# Editing a nanobody against a DUF1659 domain-containing protein

The target was a DUF1659 domain-containing protein from Eubacteriales.

Target sequence: MAVQAEVKSVKLQIKYLGEVVNGRQTYITKTYNRVKPNAQNQDIYDVGKIIAGLQTNPLYGISKSEDSGLSEA

Starting nanobody, numbered sequentially along the chain: QVQLVESGGGLVQAGGSLRLSCAASGYVDGLTYVGWYRQAPGKERELVAGINFVYGPIYYADSVKGRFTISRDNAKNTVYLQMNSLKPEDTAVYYCAAPPPEHDEDWYWGQGTQVTVSS

Structure prediction before any mutation:
Amino acid sequence: MAVQAEVKSVKLQIKYLGEVVNGRQTYITKTYNRVKPNAQNQDIYDVGKIIAGLQTNPLYGISKSEDSGLSEA
Amino acid sequence: QVQLVESGGGLVQAGGSLRLSCAASGYVDGLTYVGWYRQAPGKERELVAGINFVYGPIYYADSVKGRFTISRDNAKNTVYLQMNSLKPEDTAVYYCAAPPPEHDEDWYWGQGTQVTVSS
Repeated sequence: MAVQAEVKSVKLQIKYLGEVVNGRQTYITKTYNRVKPNAQNQDIYDVGKIIAGLQTNPLYGISKSEDSGLSEA
Repeated sequence: QVQLVESGGGLVQAGGSLRLSCAASGYVDGLTYVGWYRQAPGKERELVAGINFVYGPIYYADSVKGRFTISRDNAKNTVYLQMNSLKPEDTAVYYCAAPPPEHDEDWYWGQGTQVTVSS
């Protein structure tokens, strides 16, 4: 019995720092759905950097969210 | 919890350099990011540089690009801000700050270190 995984969806998430309000650091998160499941991590990261460079909030982090189904072969 | 302690501030002439240190202690296993902020009198606190330990992006504000460098010593739980070609406009209290492991709590902030750049 072999369990296999199939990627169901991939999202690109870009998190920015917002303004500091009353001493508290705030966040802004943008999520981009429908990333191609076989997209290379370097390409996803590079796209995230390009998007982040087109706006003024400080880039905090770039991440990939991957959801996979598990099944028996 | 985490404590952050800044050091390395002082008085320097324009064109000079300073290196700030942000030493983290306590429960440091959960630290994922450190930002250097500054606040000049009568102005709002602004982020000047940030380093993400997990994803790897480094951020610099436009006003400091090419002059400031943020770096991390993995072994010492210390983040540095190398400040070169200092200008009087860089005069401020510099703070380091880091997020808690849980986003529903306030960030940790250091006490601040004064940087004064004379013309």

Every structure and every change in binding described here was predicted, not measured.

## Step 1: P57Y and Y59R

Both edits fell in the nanobody's CDR2, where P57 rested against target L59 and Y59 against target P58, neighbors in a loop. Predicted binding was reduced, and the starting design remained the parent sequence. The variant could not be placed reliably on the target, so neither new side chain could be singled out as the cause.

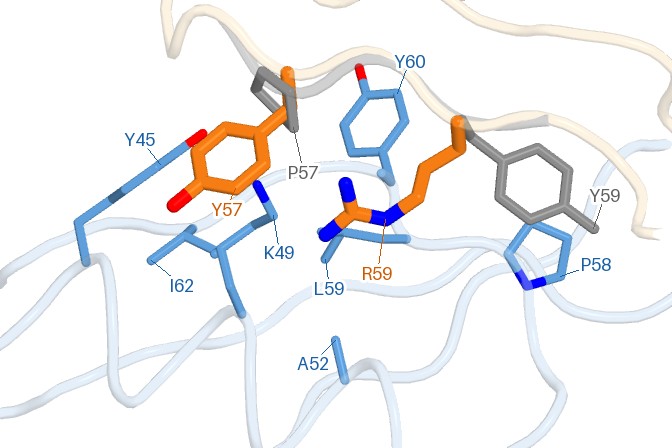
P57Y and Y59R overlaid on the parent's pose near target K49, P58 and L59, with old side chains gray, new ones orange and target residues blue. The close-ups each come from a single predicted structure, whose polar contacts are dashed; the discussion ignores those that don't recur across predictions.

## Step 2: Y33H and Y59I

Y33 in CDR1, which lay against the target's strand residues L17 and Y60, became histidine, while Y59, over target P58, became isoleucine. The pair underperformed in silico and was dropped. No trustworthy pose emerged. Both replacements were smaller than tyrosine, so lost packing surface at either site was a possible reason.

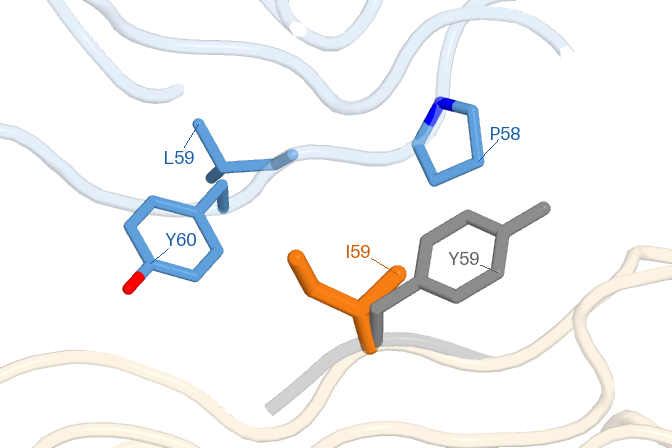
Y59I overlaid on the parent's pose beside target P58, L59 and Y60.

## Step 3: Y33D and Y59W

Aspartate replaced the tyrosine touching target L17 and Y60, and tryptophan replaced the one touching target P58. The calculation disfavored the combination, and the parent sequence stood. Without a dependable model of the complex, the effect of the new charge could not be separated from that of the larger ring.

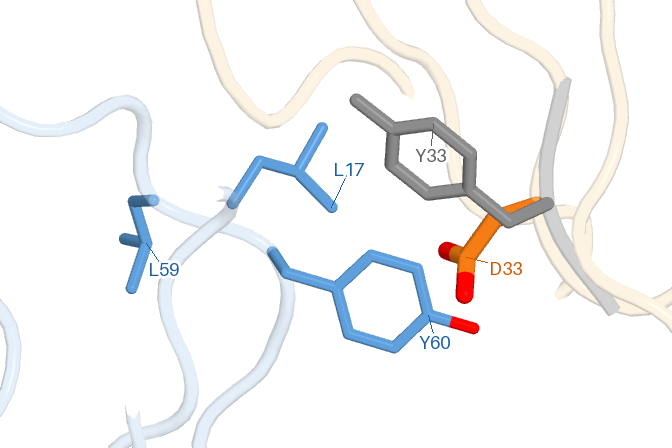
Y33D superposed on the parent's pose with target L17, L59 and Y60.

## Step 4: D106N

D106 in CDR3 lay against target R24 and formed a salt bridge with it. Asparagine offered nearly the same shape without the charge. Predicted binding was essentially unchanged, and the edit was not kept. This hinted that the charge was dispensable, although the pose was too uncertain to show what N106 did.

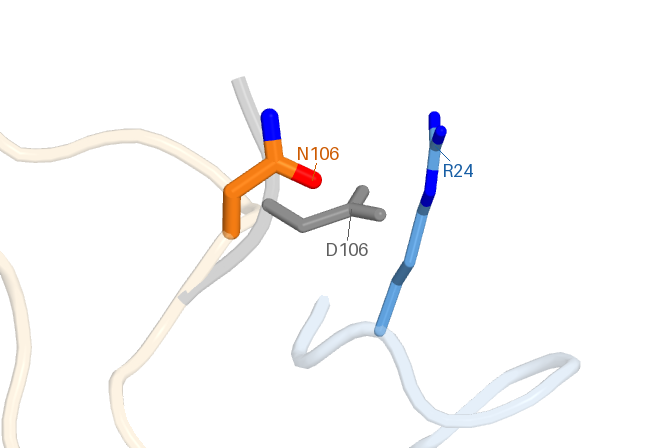
D106N next to target R24.

## Step 5: Y33D

Y33D was now made alone, removing the ring that met target L17 and Y60. The result was a predicted loss, and the edit was discarded. The variant had no reliable pose, but here the cost belonged to position 33. A short carboxylate, which is costly to strip of water, probably suited the leucine and aromatic ring opposite it poorly.

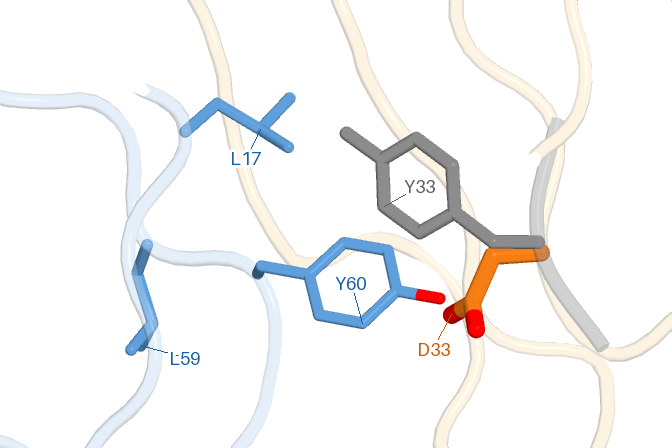
Y33D laid onto the parent's pose, facing target L17, L59 and Y60.

## Step 6: T32S and Y33F

In CDR1, T32, which only grazed target Y60, lost a methyl group, and Y33, against target L17 and Y60, lost its hydroxyl. Predicted binding improved, and both edits entered the parent sequence.

S32 and F33 kept the same partners. Elsewhere, framework E44 gained packing against target V20 and a hydrogen bond to the backbone of target N22, while D104 in CDR3 reached target Y60. A less polar ring may have settled better on this patch, though the step did not separate the two edits.

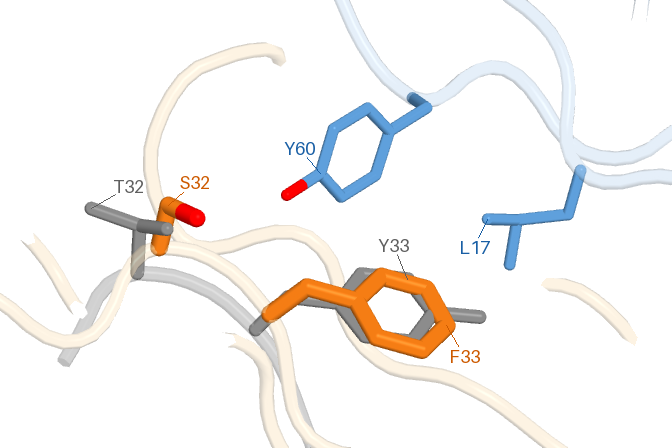
T32S and Y33F near target L17 and Y60, with the old binder laid onto the new pose.

## Step 7: Y59V

The nanobody's Y59, whose ring covered target P58, was shortened to valine. Predicted binding was weaker, so tyrosine stayed. V59 still touched target P58 and also reached target L59, so the loss was not for want of partners. Aromatic rings stack well on proline, and a small branched side chain probably could not supply the same flat surface.

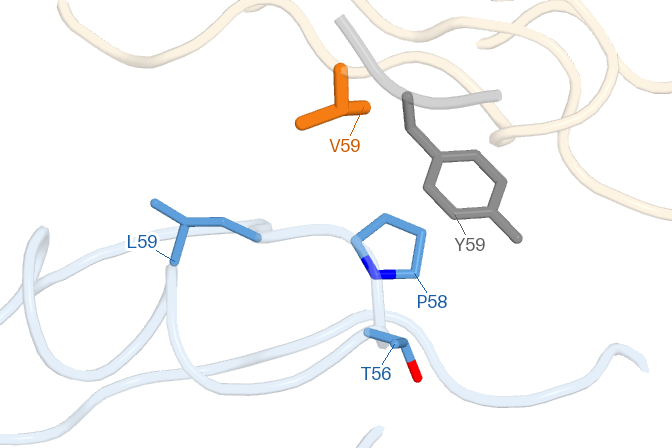
Y59V beside target T56, P58 and L59.

## Step 8: F33G

Glycine removed the whole side chain from F33, which had packed against target L17 and Y60. A large predicted loss followed, and the edit was rejected. No pose could be assigned with confidence. The likeliest explanation was a gap over the hydrophobic patch, perhaps compounded by a more flexible CDR1 backbone.

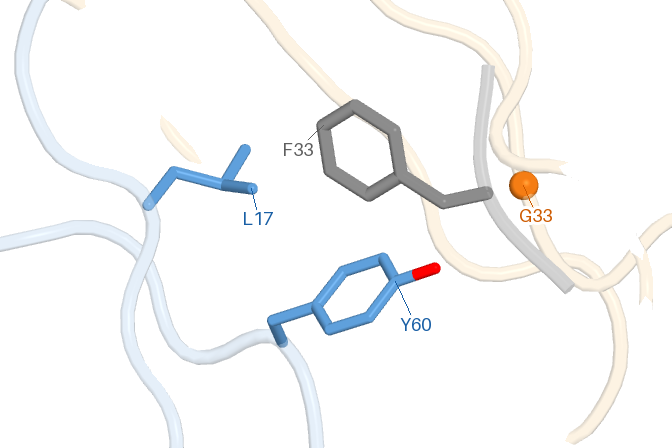
F33G overlaid on the parent's pose with target L17 and Y60.

## Step 9: P57D

P57 in CDR2, in contact with target L59, was changed to aspartate. The variant outperformed the parent sequence in silico and took its place.

D57 traded that packing for a salt bridge with K49 on a target helix, and framework E44 picked up target V21. In this model, the nanobody's D104 lost its salt bridge to target K15 and its contacts with target Y27. The new charge pair plausibly outweighed those losses.

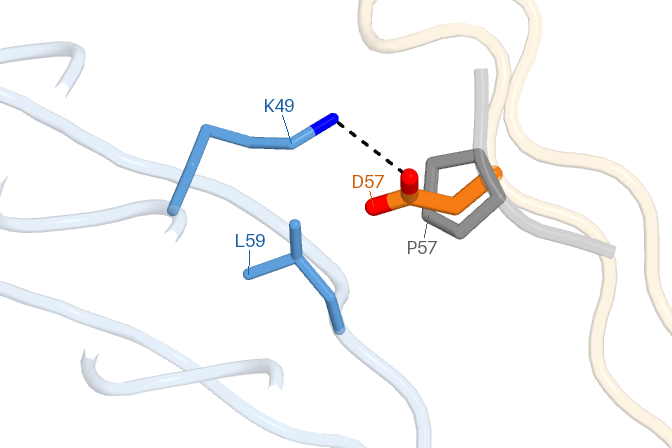
P57D with target K49 and L59.

## Step 10: D57S and Y59E

Serine replaced D57, the partner of target K49, and glutamate replaced Y59 over target P58, in effect moving the negative charge two positions along CDR2. This was disfavored by the calculation and not carried forward. S57 made no lasting contact, while E59 touched target P58 without forming a salt bridge. The charge apparently needed to sit within reach of the lysine, though losing the ring could also have explained the result.

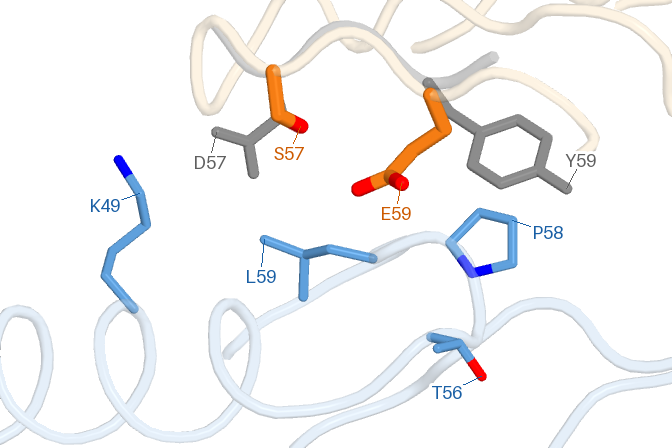
D57S and Y59E near target K49, T56, P58 and L59.

## Step 11: W107Y

W107 in CDR3 sat among target L17, Q25, Y27 and Y60 and hydrogen-bonded to that Y27. With tyrosine in its place, predicted binding stayed about level, and the parent sequence kept tryptophan.

Y107 held no steady contact. Meanwhile, the nanobody's F33 gained packing on target Y60, and its P99 exchanged packing on that residue for a backbone hydrogen bond and reached target Q25. Framework E44 let go of target V21. The rearrangement may have compensated, but the contacts did not fully explain so neutral an outcome.

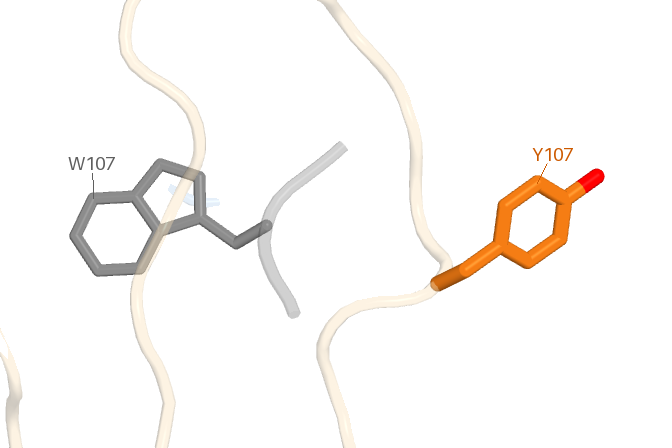
W107Y with the old binder laid onto the new pose and no target residue close enough to draw.

## Step 12: F33Y and Y59V

F33, against target L17 in the parent's model, regained its hydroxyl, and Y59, on target P58, became valine. Predicted binding was reduced, and neither edit was retained. Both new residues kept those partners, so the contacts offered no explanation. Since Y59V alone had already brought a predicted loss, the hydroxyl could not be blamed on this evidence.

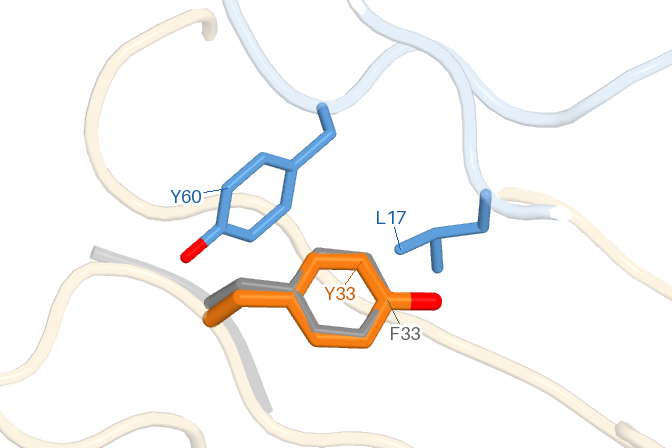
F33Y facing target L17 and Y60.

## Step 13: P99L and D106G

In CDR3, P99 leaned on target Y60 and D106 paired with target R24. Changing them to leucine and glycine gave weaker predicted binding, leaving the parent sequence as it was. L99 still met target Y60, but the salt bridge disappeared and the nanobody's W107 came off that tyrosine. Because D106N had been tolerated, altered loop shape or flexibility seemed a likelier cause than the missing charge alone.

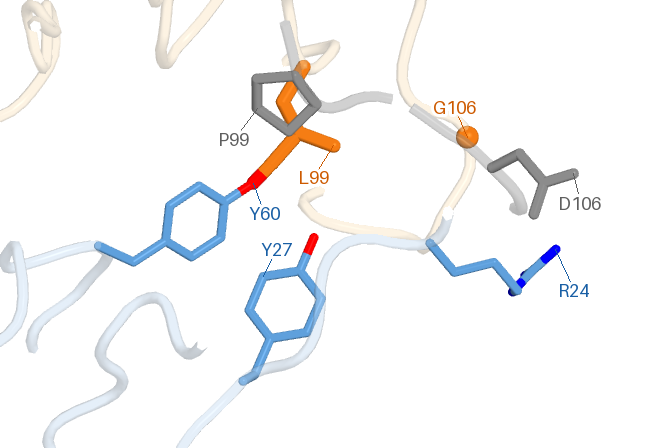
P99L and D106G with target R24, Y27 and Y60.

## Step 14: Y55G and P99F

Y55 in CDR2 packed against target Y45, L59, G61 and I62, with a backbone hydrogen bond to target K49 and a hydrogen bond to the main chain of target I62. It became glycine, while P99, on target Y60, became phenylalanine. The calculation strongly disfavored the pair, which was dropped.

G55 merely brushed target Y45, whereas F99 kept its partner. The nanobody's E44 and W107 also lost packing on target V20 and Y27, respectively. Emptying the site around position 55 probably mattered, although the bulkier residue in CDR3 may have contributed.

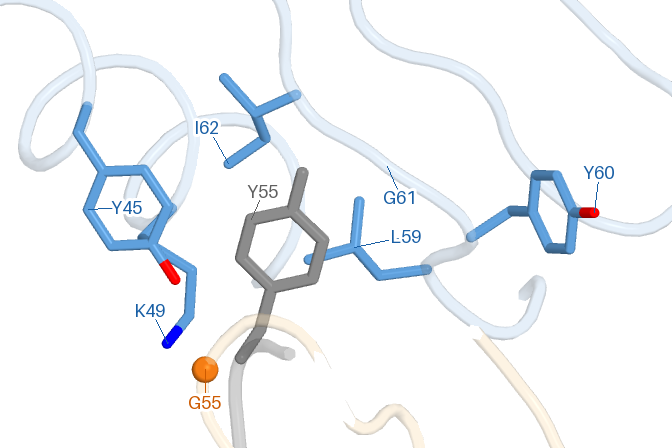
Y55G among target Y45, K49, L59, G61 and I62.

## Step 15: V28T and S32T

Two CDR1 residues became threonine: V28, which had no persistent target contact, and S32, at the fringe of target Y60. Predicted binding was about the same, and the edits were set aside. T28 remained out of contact and T32 just skimmed the same tyrosine. That position 32 could revert without evident cost suggested, without proving, that Y33F had driven the predicted gain in step 6.

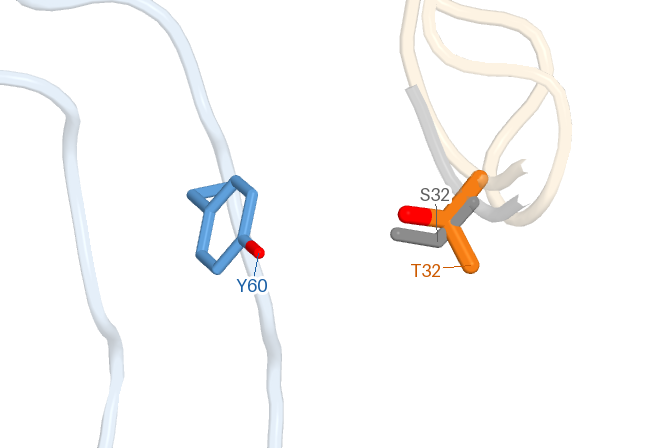
S32T near target Y60.

## Step 16: D29S and H103N

D29 in CDR1 and H103 in CDR3, neither steadily engaged with the target, became serine and asparagine. There was no clear predicted gain or loss, and the parent sequence stood. The new residues found no partners either, as might be expected of polar swaps outside the contact surface.

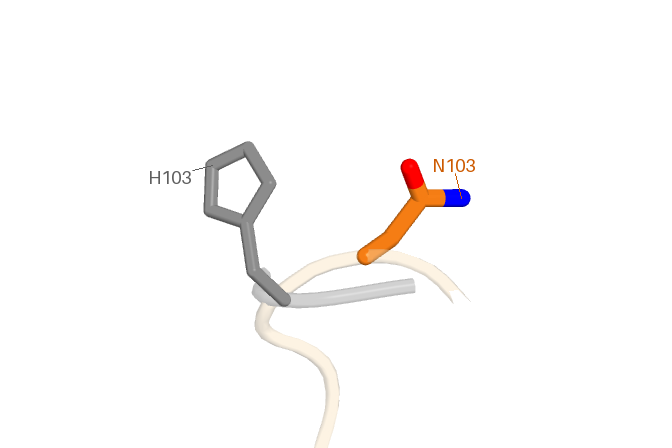
H103N, with no target residue near enough to be shown.

## Step 17: V34M and Y55L

V34 in CDR1, which had no stable target contact, became methionine. Y55, lodged against target Y45, L59, G61 and I62, became leucine. Predicted binding was stronger, and both edits joined the parent sequence.

L55 kept target Y45, L59 and G61 and the backbone hydrogen bond to target K49, but gave up target I62. M34 stayed out of contact. The nanobody's F33 gained target Y60, while its E44 lost target V21 and a hydrogen bond to the backbone of target G23. Leucine may have fitted the site more comfortably, or methionine may have adjusted neighboring F33 from within the fold; neither edit was tested alone.

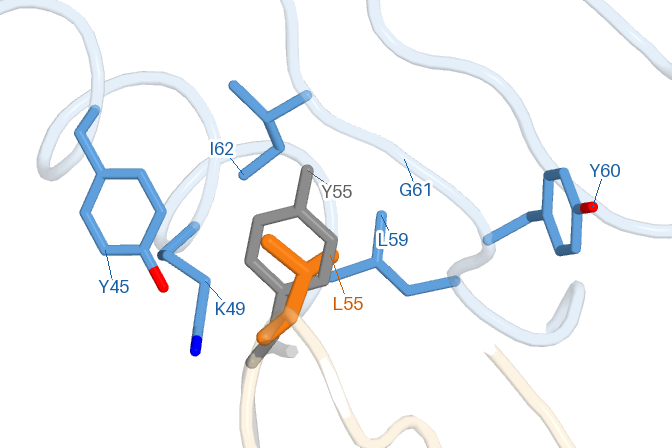
Y55L among target Y45, K49, L59, G61 and I62.

## Step 18: D104E

In the parent's model, D104 in CDR3 again formed a salt bridge with target K15, along with a backbone hydrogen bond to target Y27 and packing on target Y27 and Y60. Lengthening it to glutamate left predicted binding effectively unchanged, so aspartate stayed. E104 kept only the salt bridge and the packing on target Y27, suggesting that the other contacts added little.

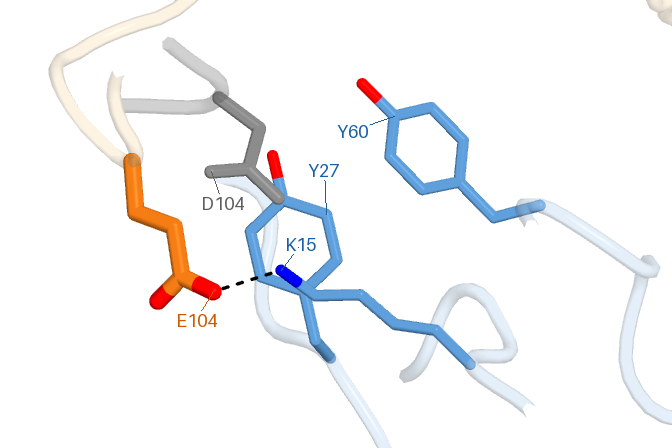
D104E with target K15, Y27 and Y60.

## The final design: T32S, Y33F, V34M, Y55L and P57D

The best design came from step 17. Its predicted binding was much stronger than that of the starting nanobody, and its interface was modelled with moderate confidence.

Final sequence: QVQLVESGGGLVQAGGSLRLSCAASGYVDGLSFMGWYRQAPGKERELVAGINFVLGDIYYADSVKGRFTISRDNAKNTVYLQMNSLKPEDTAVYYCAAPPPEHDEDWYWGQGTQVTVSS

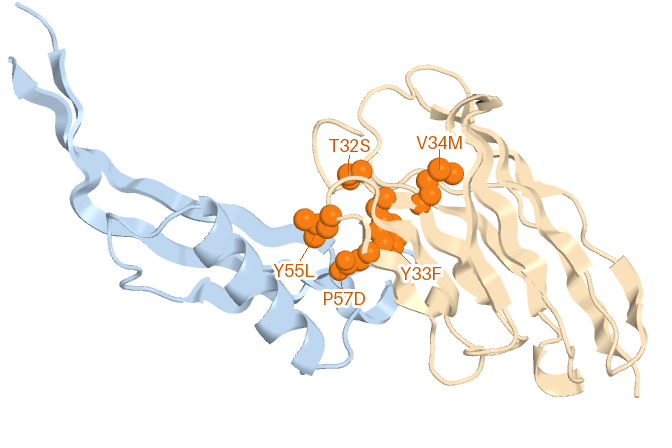
The whole final complex, with the target pale blue, the nanobody pale orange and side chains that differ from the start as orange spheres.

## What the predictions favored

The predictions favored an aromatic ring at nanobody position 33, probably best as phenylalanine, against target L17 and Y60. In CDR2 they favored a substantial hydrophobic side chain such as leucine at 55 (tested alongside M34), aspartate at 57 to pair with target K49, and tyrosine at 59 over target P58.

In CDR3, P99, D104, D106 and W107 met the target's strands, and the last three each tolerated a conservative replacement. The nanobody's Y37, E44, R45, L47 and N52 completed the modelled interface but were never edited, so their requirements remained unknown.

On these predictions, the things to avoid were glycine or aspartate at nanobody position 33 and giving up the tyrosine at 59. With less certainty, since the edits came in pairs, so were glycine at 55, loss of the charge at 57 and replacement of the proline at 99.